Substitutions in a minibinder against the ribonuclease VapC

The target is VapC from Cyanophyceae, possibly a single domain of it: MGYLLDTNMVTAILKENPKVTNQLESLNRQNEEVFISGITYYEIERGLLAVKAVKKLSDFEKFLKKYQILLLDDMAIFQKASEIYADLKQRGLPIQDADIFIAATATIHNLIVVSHDSDLLRIKELQLEDWLQEELN

The starting binder has 74 residues: MGEEARRFVEVLEAHPELELGRSLLAKAAANEARWERRARNPSLDPRTRRRYGRWAADMRALRRYLERWLEENS

Folding the sequences together gives this model.
């Protein structure tokens, strides 16, 4: 089974959040594949460049050497994204295009999206895990 | 109910549609099954397995809630 990390999860890894890094280590021990979307690359890169975060840019480059980036390079991804958009619009449940493309990429590649964004729960047929959840105790 | 399970409920309460409820049920059931499998995986350390066990129990409670909700609203 493979996993697609959303932008917030990659940001948490770059901040060395132990919940997310422990989950990532657990998946490595199970020989699970982990990917990021080109959308997530863009969102992180633009933000780090905008604030000249040189150290974090370097950390991001090291992260990118470990994990494959899935590009929007298949028309099936755009067709799926269009279907997701149309369904959400008809149901009055809009979400941002970036999330739609991440969901479409995961669907086409049969991946589980890792996200803390509950907006993604609005997308039918999307598999989701949240690695930032807290226990209520 | 754990934080992730609470988010499922919050999404459904904001948009109480049968199709969304069925989608959330499917997601909860899939998460329950994956985390139960990990909780039983001997290649993982005991602390990690216990964490997955708690997450699976939260999803099981959520699944039962969603099943009841769908029965009452269909």
């Amino acid at each position: 089974m493979g996993y697609l990390l959303d932008t917030n999860m990659v940001t948490a890894i770059l901040k060395e959040n132990p919940k997310v890094t422990n989950q990532l280590e657990s998946l490595n021990r199970q020989n699970e594949e982990v990917f990021i979307s080109g959308i997530t690359y863009y969102e992180i890169e633009r933000g780090l460049l905008a604030v000249k975060a040189v150290k974090k840019l370097s950390d991001f480059e090291k992260f990118l050497k470990k994990y494959q980036i899935l590009l929007l390079d298949d028309m099936a991804i755009f067709q799926k994204a269009s279907e997701i958009y149309a369904d959400l619009k008809q149901r009055g449940l809009p979400i941002q295009d970036a999330d739609i493309f991440i969901a479409a990429t995961a669907t086409i590649h049969n991946l589980i999206v890792v996200s803390h964004d509950s907006d993604l729960l609005r997308i039918k047929e999307l598999q989701l895990e949240d690695w930032l959840q807290e226990e209520l105790n | 109910m754990g934080e992730e399970a609470r988010r499922f409920v919050e999404v459904l309460e904001a948009h109480p549609e049968l199709e969304l409820g069925r989608s959330l049920l499917a997601k909860a059931a899939a998460n329950e099954a994956r985390w139960e499998r990990r909780a039983r995986n001997p290649s993982l350390d005991p602390r990690t397995r216990r964490r997955y066990g708690r997450w699976a129990a939260d999803m099981r409670a959520l699944r039962r809630y969603l099943e009841r909700w769908l029965e009452e609203n269909s």

The binder's first helix lies by target H116, L121, Q133 and E134. Its second runs along target I123 to E129, and its third meets the target helix bearing Q23 and S26. All structures and binding changes here come from a computer's assessment of predicted interfaces, not from measurement. Each mutant is made from, and compared with, the baseline, meaning the best design so far.

1. Q: Binder E4 hydrogen-bonds to target Q133, and binder N31 to the backbone of target L128. How does E4->T + N31->R alter the interaction? A: The predicted interaction is greatly diminished, and the baseline stays. No reliable binding arrangement emerges. Threonine may be too short and arginine too bulky to keep those bonds, but their effects cannot be separated.

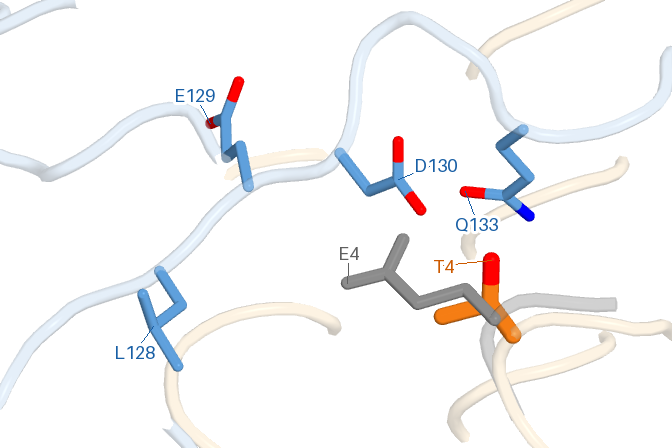
E4->T is shown with target L128, E129, D130 and Q133, the old side chain in gray, the new in orange and target residues in blue. Throughout, dashed lines are the polar contacts of just the one model drawn; a bond that most other predictions lack is treated as absent in the text.

2. Q: Binder E3 hydrogen-bonds to the backbone of target E134, while binder L24 rests against target L121. In what direction, if any, does E3->V + L24->S move binding? A: Sharply downward in the prediction, so both are dropped. The binder's placement becomes uncertain, possibly because small, polar serine cannot cover the target leucine.

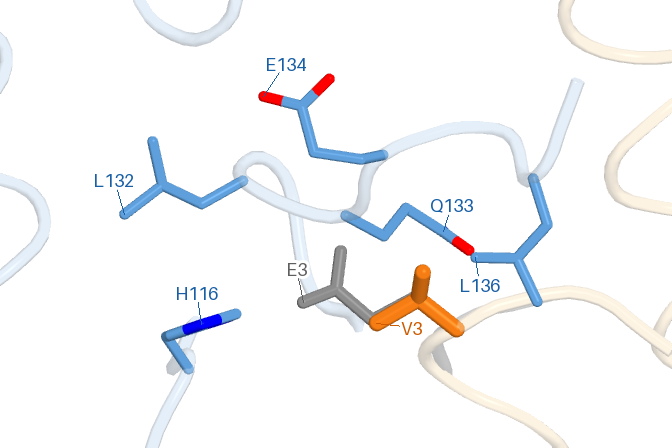
E3->V is overlaid on the earlier pose near target H116, Q133 and E134.

3. Q: Binder F8 touches target L121, and binder R51 grazes target Q23 and E135. Is F8->M + R51->K expected to bind worse? A: No, about equally, and the baseline stands. Both new residues keep the old contacts, and binder R7 gains a hydrogen bond to target S118. Methionine plausibly offers another nonpolar surface for the leucine.

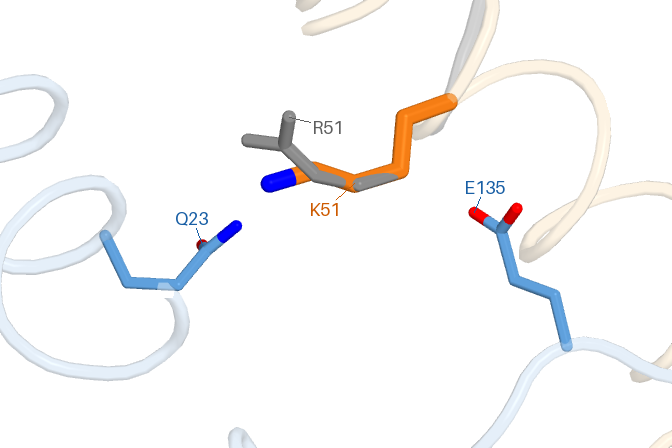
R51->K is shown with target Q23 and E135.

4. Q: Binder R7 hydrogen-bonds to the side chain and backbone of target H116, and binder S23 lies against target K124. Does R7->T + S23->W favour binding or disfavour it? A: It strongly disfavours modelled binding and is discarded. Without a dependable complex, the cause is a guess: threonine may lack the reach, or tryptophan may crowd the second helix's contacts.

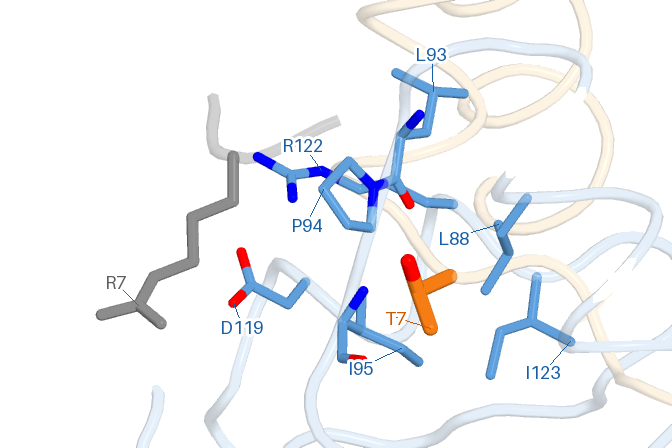
R7->T is overlaid on the earlier pose, with target L93, D119 and R122 among the residues drawn.

5. Q: Binder H15, in a loop, touches target L93. Binder R34 meets target I112, hydrogen-bonds to Q127 and forms a salt bridge with E129. Does H15->Y + R34->L improve complementarity? A: No, predicted binding worsens greatly, and neither is kept. The mutant cannot be placed reliably. Losing the positive charge opposite target E129 is a plausible cause, though it is not isolated.

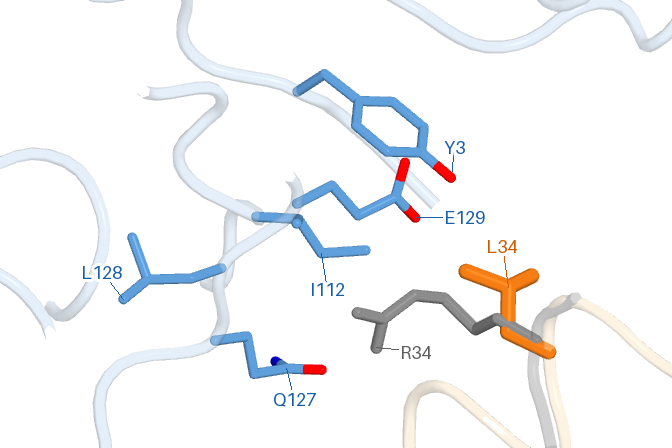
R34->L is overlaid on the earlier pose near target I112, Q127 and E129.

6. Q: Binder L24, in the second helix, covers target L121. Does the binder bind better with L24->K alone? A: No, it is predicted to bind far worse, so leucine stays. No trustworthy arrangement is found. Burying a charge against a hydrophobic residue is probably costly, and a need for nonpolar contact here also fits the serine in mutant 2.

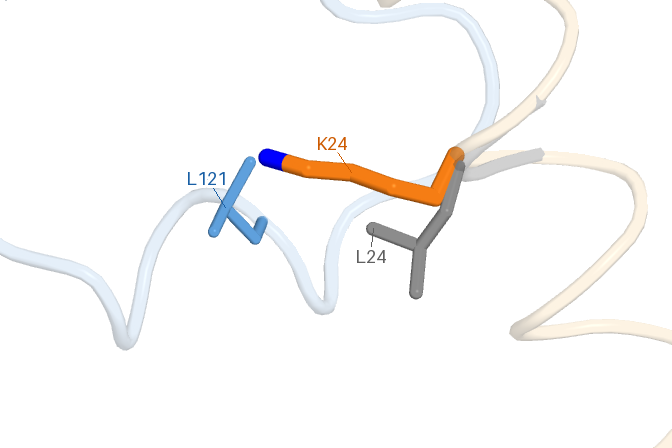
L24->K is overlaid on the earlier pose beside target L121.

7. Q: Binder F8 sits against target L121, while binder R40 has no lasting target contact. How does F8->Y + R40->A alter the interaction? A: The computed interaction is enhanced, and this becomes the baseline. Y8 keeps an aromatic ring on target L121, A40 remains uninvolved, and binder D45 loses its salt bridge to target R29. These contacts do not explain the gain, and neither substitution can claim it alone.

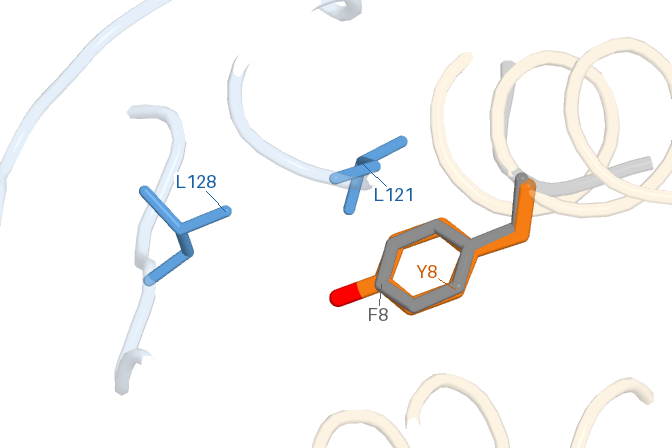
F8->Y is shown with target L121 and L128.

8. Q: Binder R51, in the third helix, only brushes target Q23. Which way, if any, does R51->K move binding? A: Steeply upward in the model, giving a new baseline. K51 hydrogen-bonds to target Q23, binder V11 gains contact with target S118, and binder K27 stops resting against target L126. The shorter lysine may position its charged tip better. It makes no such bond in mutant 3, so the benefit seems to depend on the accompanying residues.

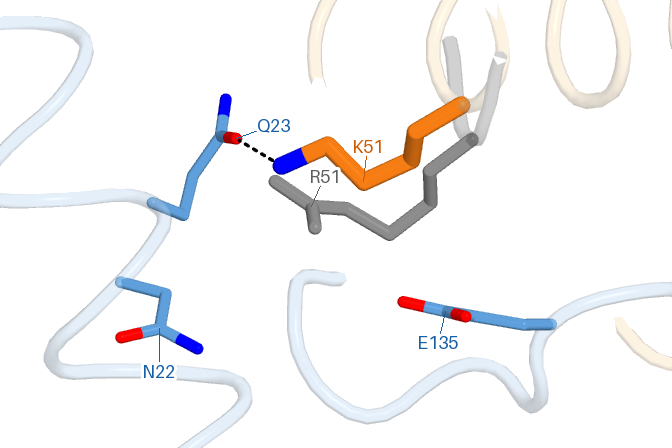
R51->K is shown with target N22, Q23 and E135.

9. Q: Binder E3 now sits near the likewise negative target E134. Is E3->S going to bind worse? A: No, about equally by prediction, and E3 stays. Serine settles against target E134. Removing the like charge brings no evident benefit, perhaps because water already screens the repulsion.

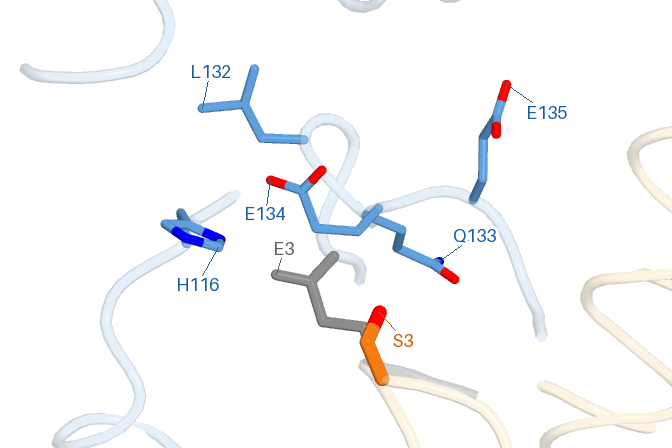
E3->S is shown with target Q133, E134 and E135.

10. Q: Binder V11, in the first helix, fits against target S118 and L121. Does V11->I favour binding or disfavour it? A: It heavily disfavours predicted binding, so valine is retained. Isoleucine touches target L121 and R122. Binder R7 gains a hydrogen bond to target H116 and binder K27 regains target L126, but binder W35 and K51 lose their hydrogen bonds to target E129 and Q23. The extra bulk may shift the binder enough to disturb distant contacts.

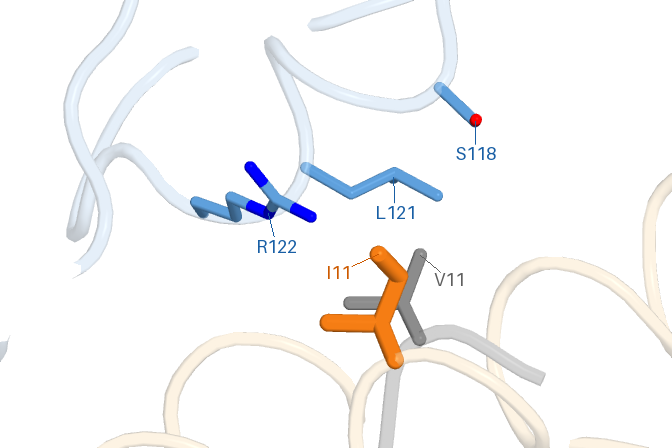
V11->I is shown with target S118, L121 and R122.

11. Q: Binder R7 contacts target H116 and S118, hydrogen-bonds to the H116 backbone and forms a salt bridge with target D130. Does R7->Q improve complementarity? A: No, computed binding worsens, and arginine stays. Glutamine keeps only the S118 contact. Binder E4 gains a hydrogen bond to target Q133, while binder V11 loses target S118. This position probably needs length and positive charge, which the threonine of mutant 4 also lacks.

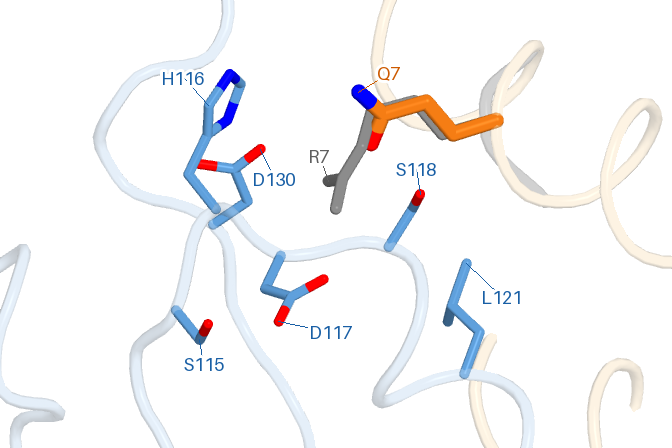
R7->Q is shown with target H116, S118 and D130.

12. Q: Binder R38 hydrogen-bonds to target Y3 and Q30 and pairs with target E32, while binder T48 skims target S26. Does the binder bind better with R38->K + T48->D? A: Yes, it is predicted to, and both join the baseline. K38 keeps target Q30 and E32 but loses Y3. D48 hydrogen-bonds to target S26 and forms a salt bridge with target R29. Binder E3, E4 and Y52 also gain interactions with target E134, Q133 and Q30, respectively. Better polar pairing may help, but neither substitution is tested alone.

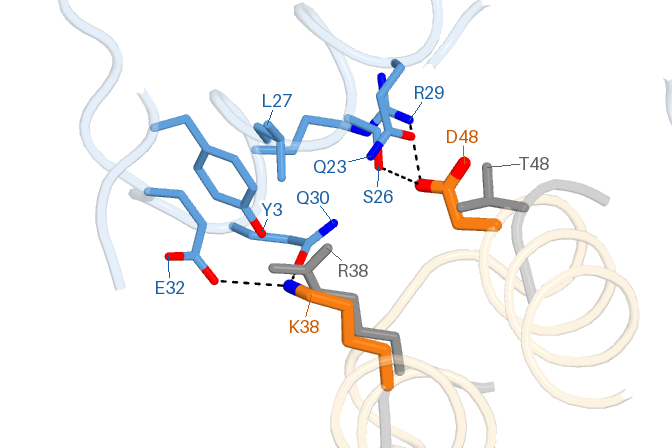
R38->K + T48->D is shown with target Y3, S26, R29, Q30 and E32.

13. Q: Binder W35 lies against target E129 and hydrogen-bonds to it, whereas binder R63 has no consistent target partner. How does W35->Y + R63->K alter the interaction? A: It leaves the modelled interaction about unaltered, and the baseline holds. Y35 touches target E129 without the bond, and K63 stays uninvolved. Binder Y52 and W55 lose their packing with target Q23 and W131. An aromatic ring may suffice at binder position 35.

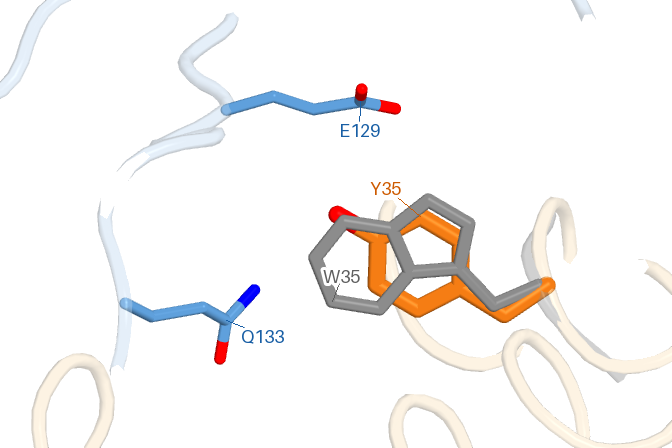
W35->Y is shown with target E129 and Q133.

14. Q: Binder D48 bonds to target S26 and pairs with target R29. In what direction does D48->P move binding? A: Predicted binding roughly stays put, and D48 remains. Proline merely grazes target S26, suggesting that aspartate's polar contacts are dispensable. Proline is often tolerated near the start of a helix, which may apply here.

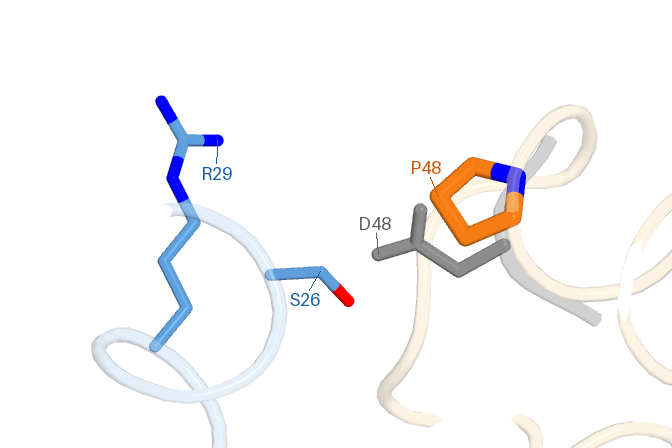
D48->P is shown with target S26 and R29.

15. Q: Binder E4 touches target D130 and hydrogen-bonds to target Q133, while binder R34 meets target I112 and pairs with target E129. Is E4->L + R34->F going to bind worse? A: Yes, far worse in the prediction, so it is set aside. The complex has no reliable geometry. Nonpolar side chains cannot replace those polar bonds, a possible explanation that echoes mutants 1 and 5, though neither position is changed alone.

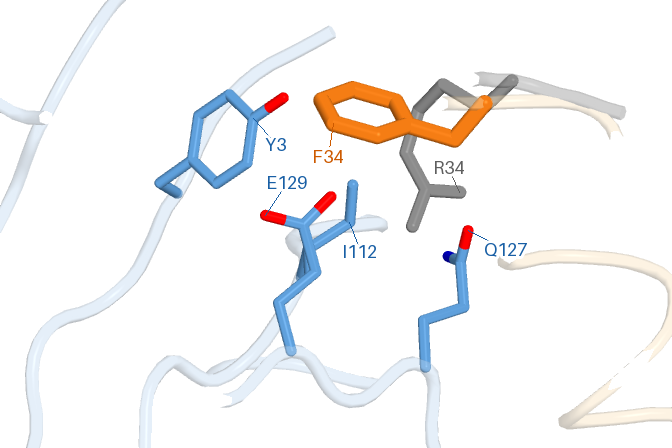
R34->F is overlaid on the earlier pose near target Y3, I112, Q127 and E129.

16. Q: Binder H15 leans on target L93, and binder S23 on target K124. Does H15->N + S23->T favour binding or disfavour it? A: Neither, the prediction suggests, so the baseline is unchanged. N15 only brushes target L93, and T23 skims target L121 through K124. Binder L20 gains contact with target R122, while binder Y52 and W55 lose packing with target Q23 and W131. Modest polar residues seem acceptable at both substituted positions.

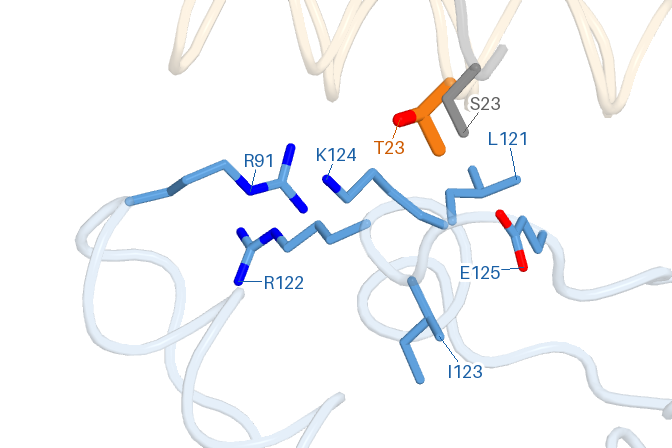
S23->T is shown with target L121, R122, I123 and K124.

17. Q: Binder E3 touches target E134 despite their like charges, and binder A29 makes no persistent target contact. Does E3->S + A29->R improve complementarity? A: No, computed binding is essentially unchanged, and neither is adopted. S3 touches target E134 and hydrogen-bonds with its backbone, while binder R29 finds no steady partner. The new bonds may simply replace bonds to water, and the result agrees with mutant 9.

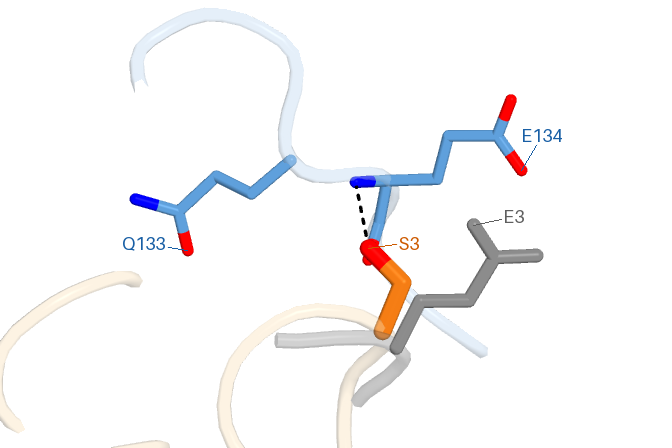
E3->S is shown with target Q133 and E134.

The best design is mutant 12, which carries F8->Y + R38->K + R40->A + T48->D + R51->K. Its interface is confidently modelled, and it is predicted to bind far better than the starting design.

Its sequence is: MGEEARRYVEVLEAHPELELGRSLLAKAAANEARWERKAANPSLDPRDRRKYGRWAADMRALRRYLERWLEENS

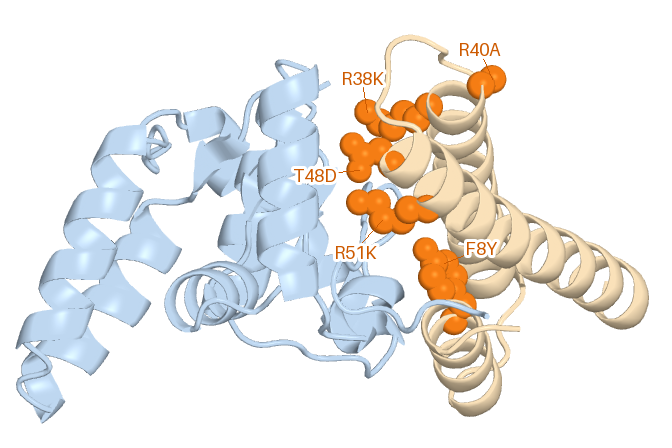
The whole final complex shows the target in pale blue and the binder in pale orange, with side chains that differ from the start as orange spheres.

The predictions favour a snug, largely nonpolar cover over target L121, supplied by binder Y8, V11 and L24. Around it they favour polar side chains with the right reach, most clearly binder R7 for target H116 and D130, and, in this setting, binder K51 for target Q23. Paired substitutions give weaker support for keeping binder E4 by target Q133, binder N31 by the target L128 backbone and binder R34 opposite target E129. Binder K38 and D48 are favoured together near target S26 to E32, although proline serves about as well at 48.

Binder positions 3, 15, 23 and 35 appear to tolerate modest changes. The predictions argue against a polar or charged residue at binder position 24, extra bulk at 11 and a shorter, neutral side chain at 7. Less certainly, they also argue against nonpolar replacements at 4 and 34.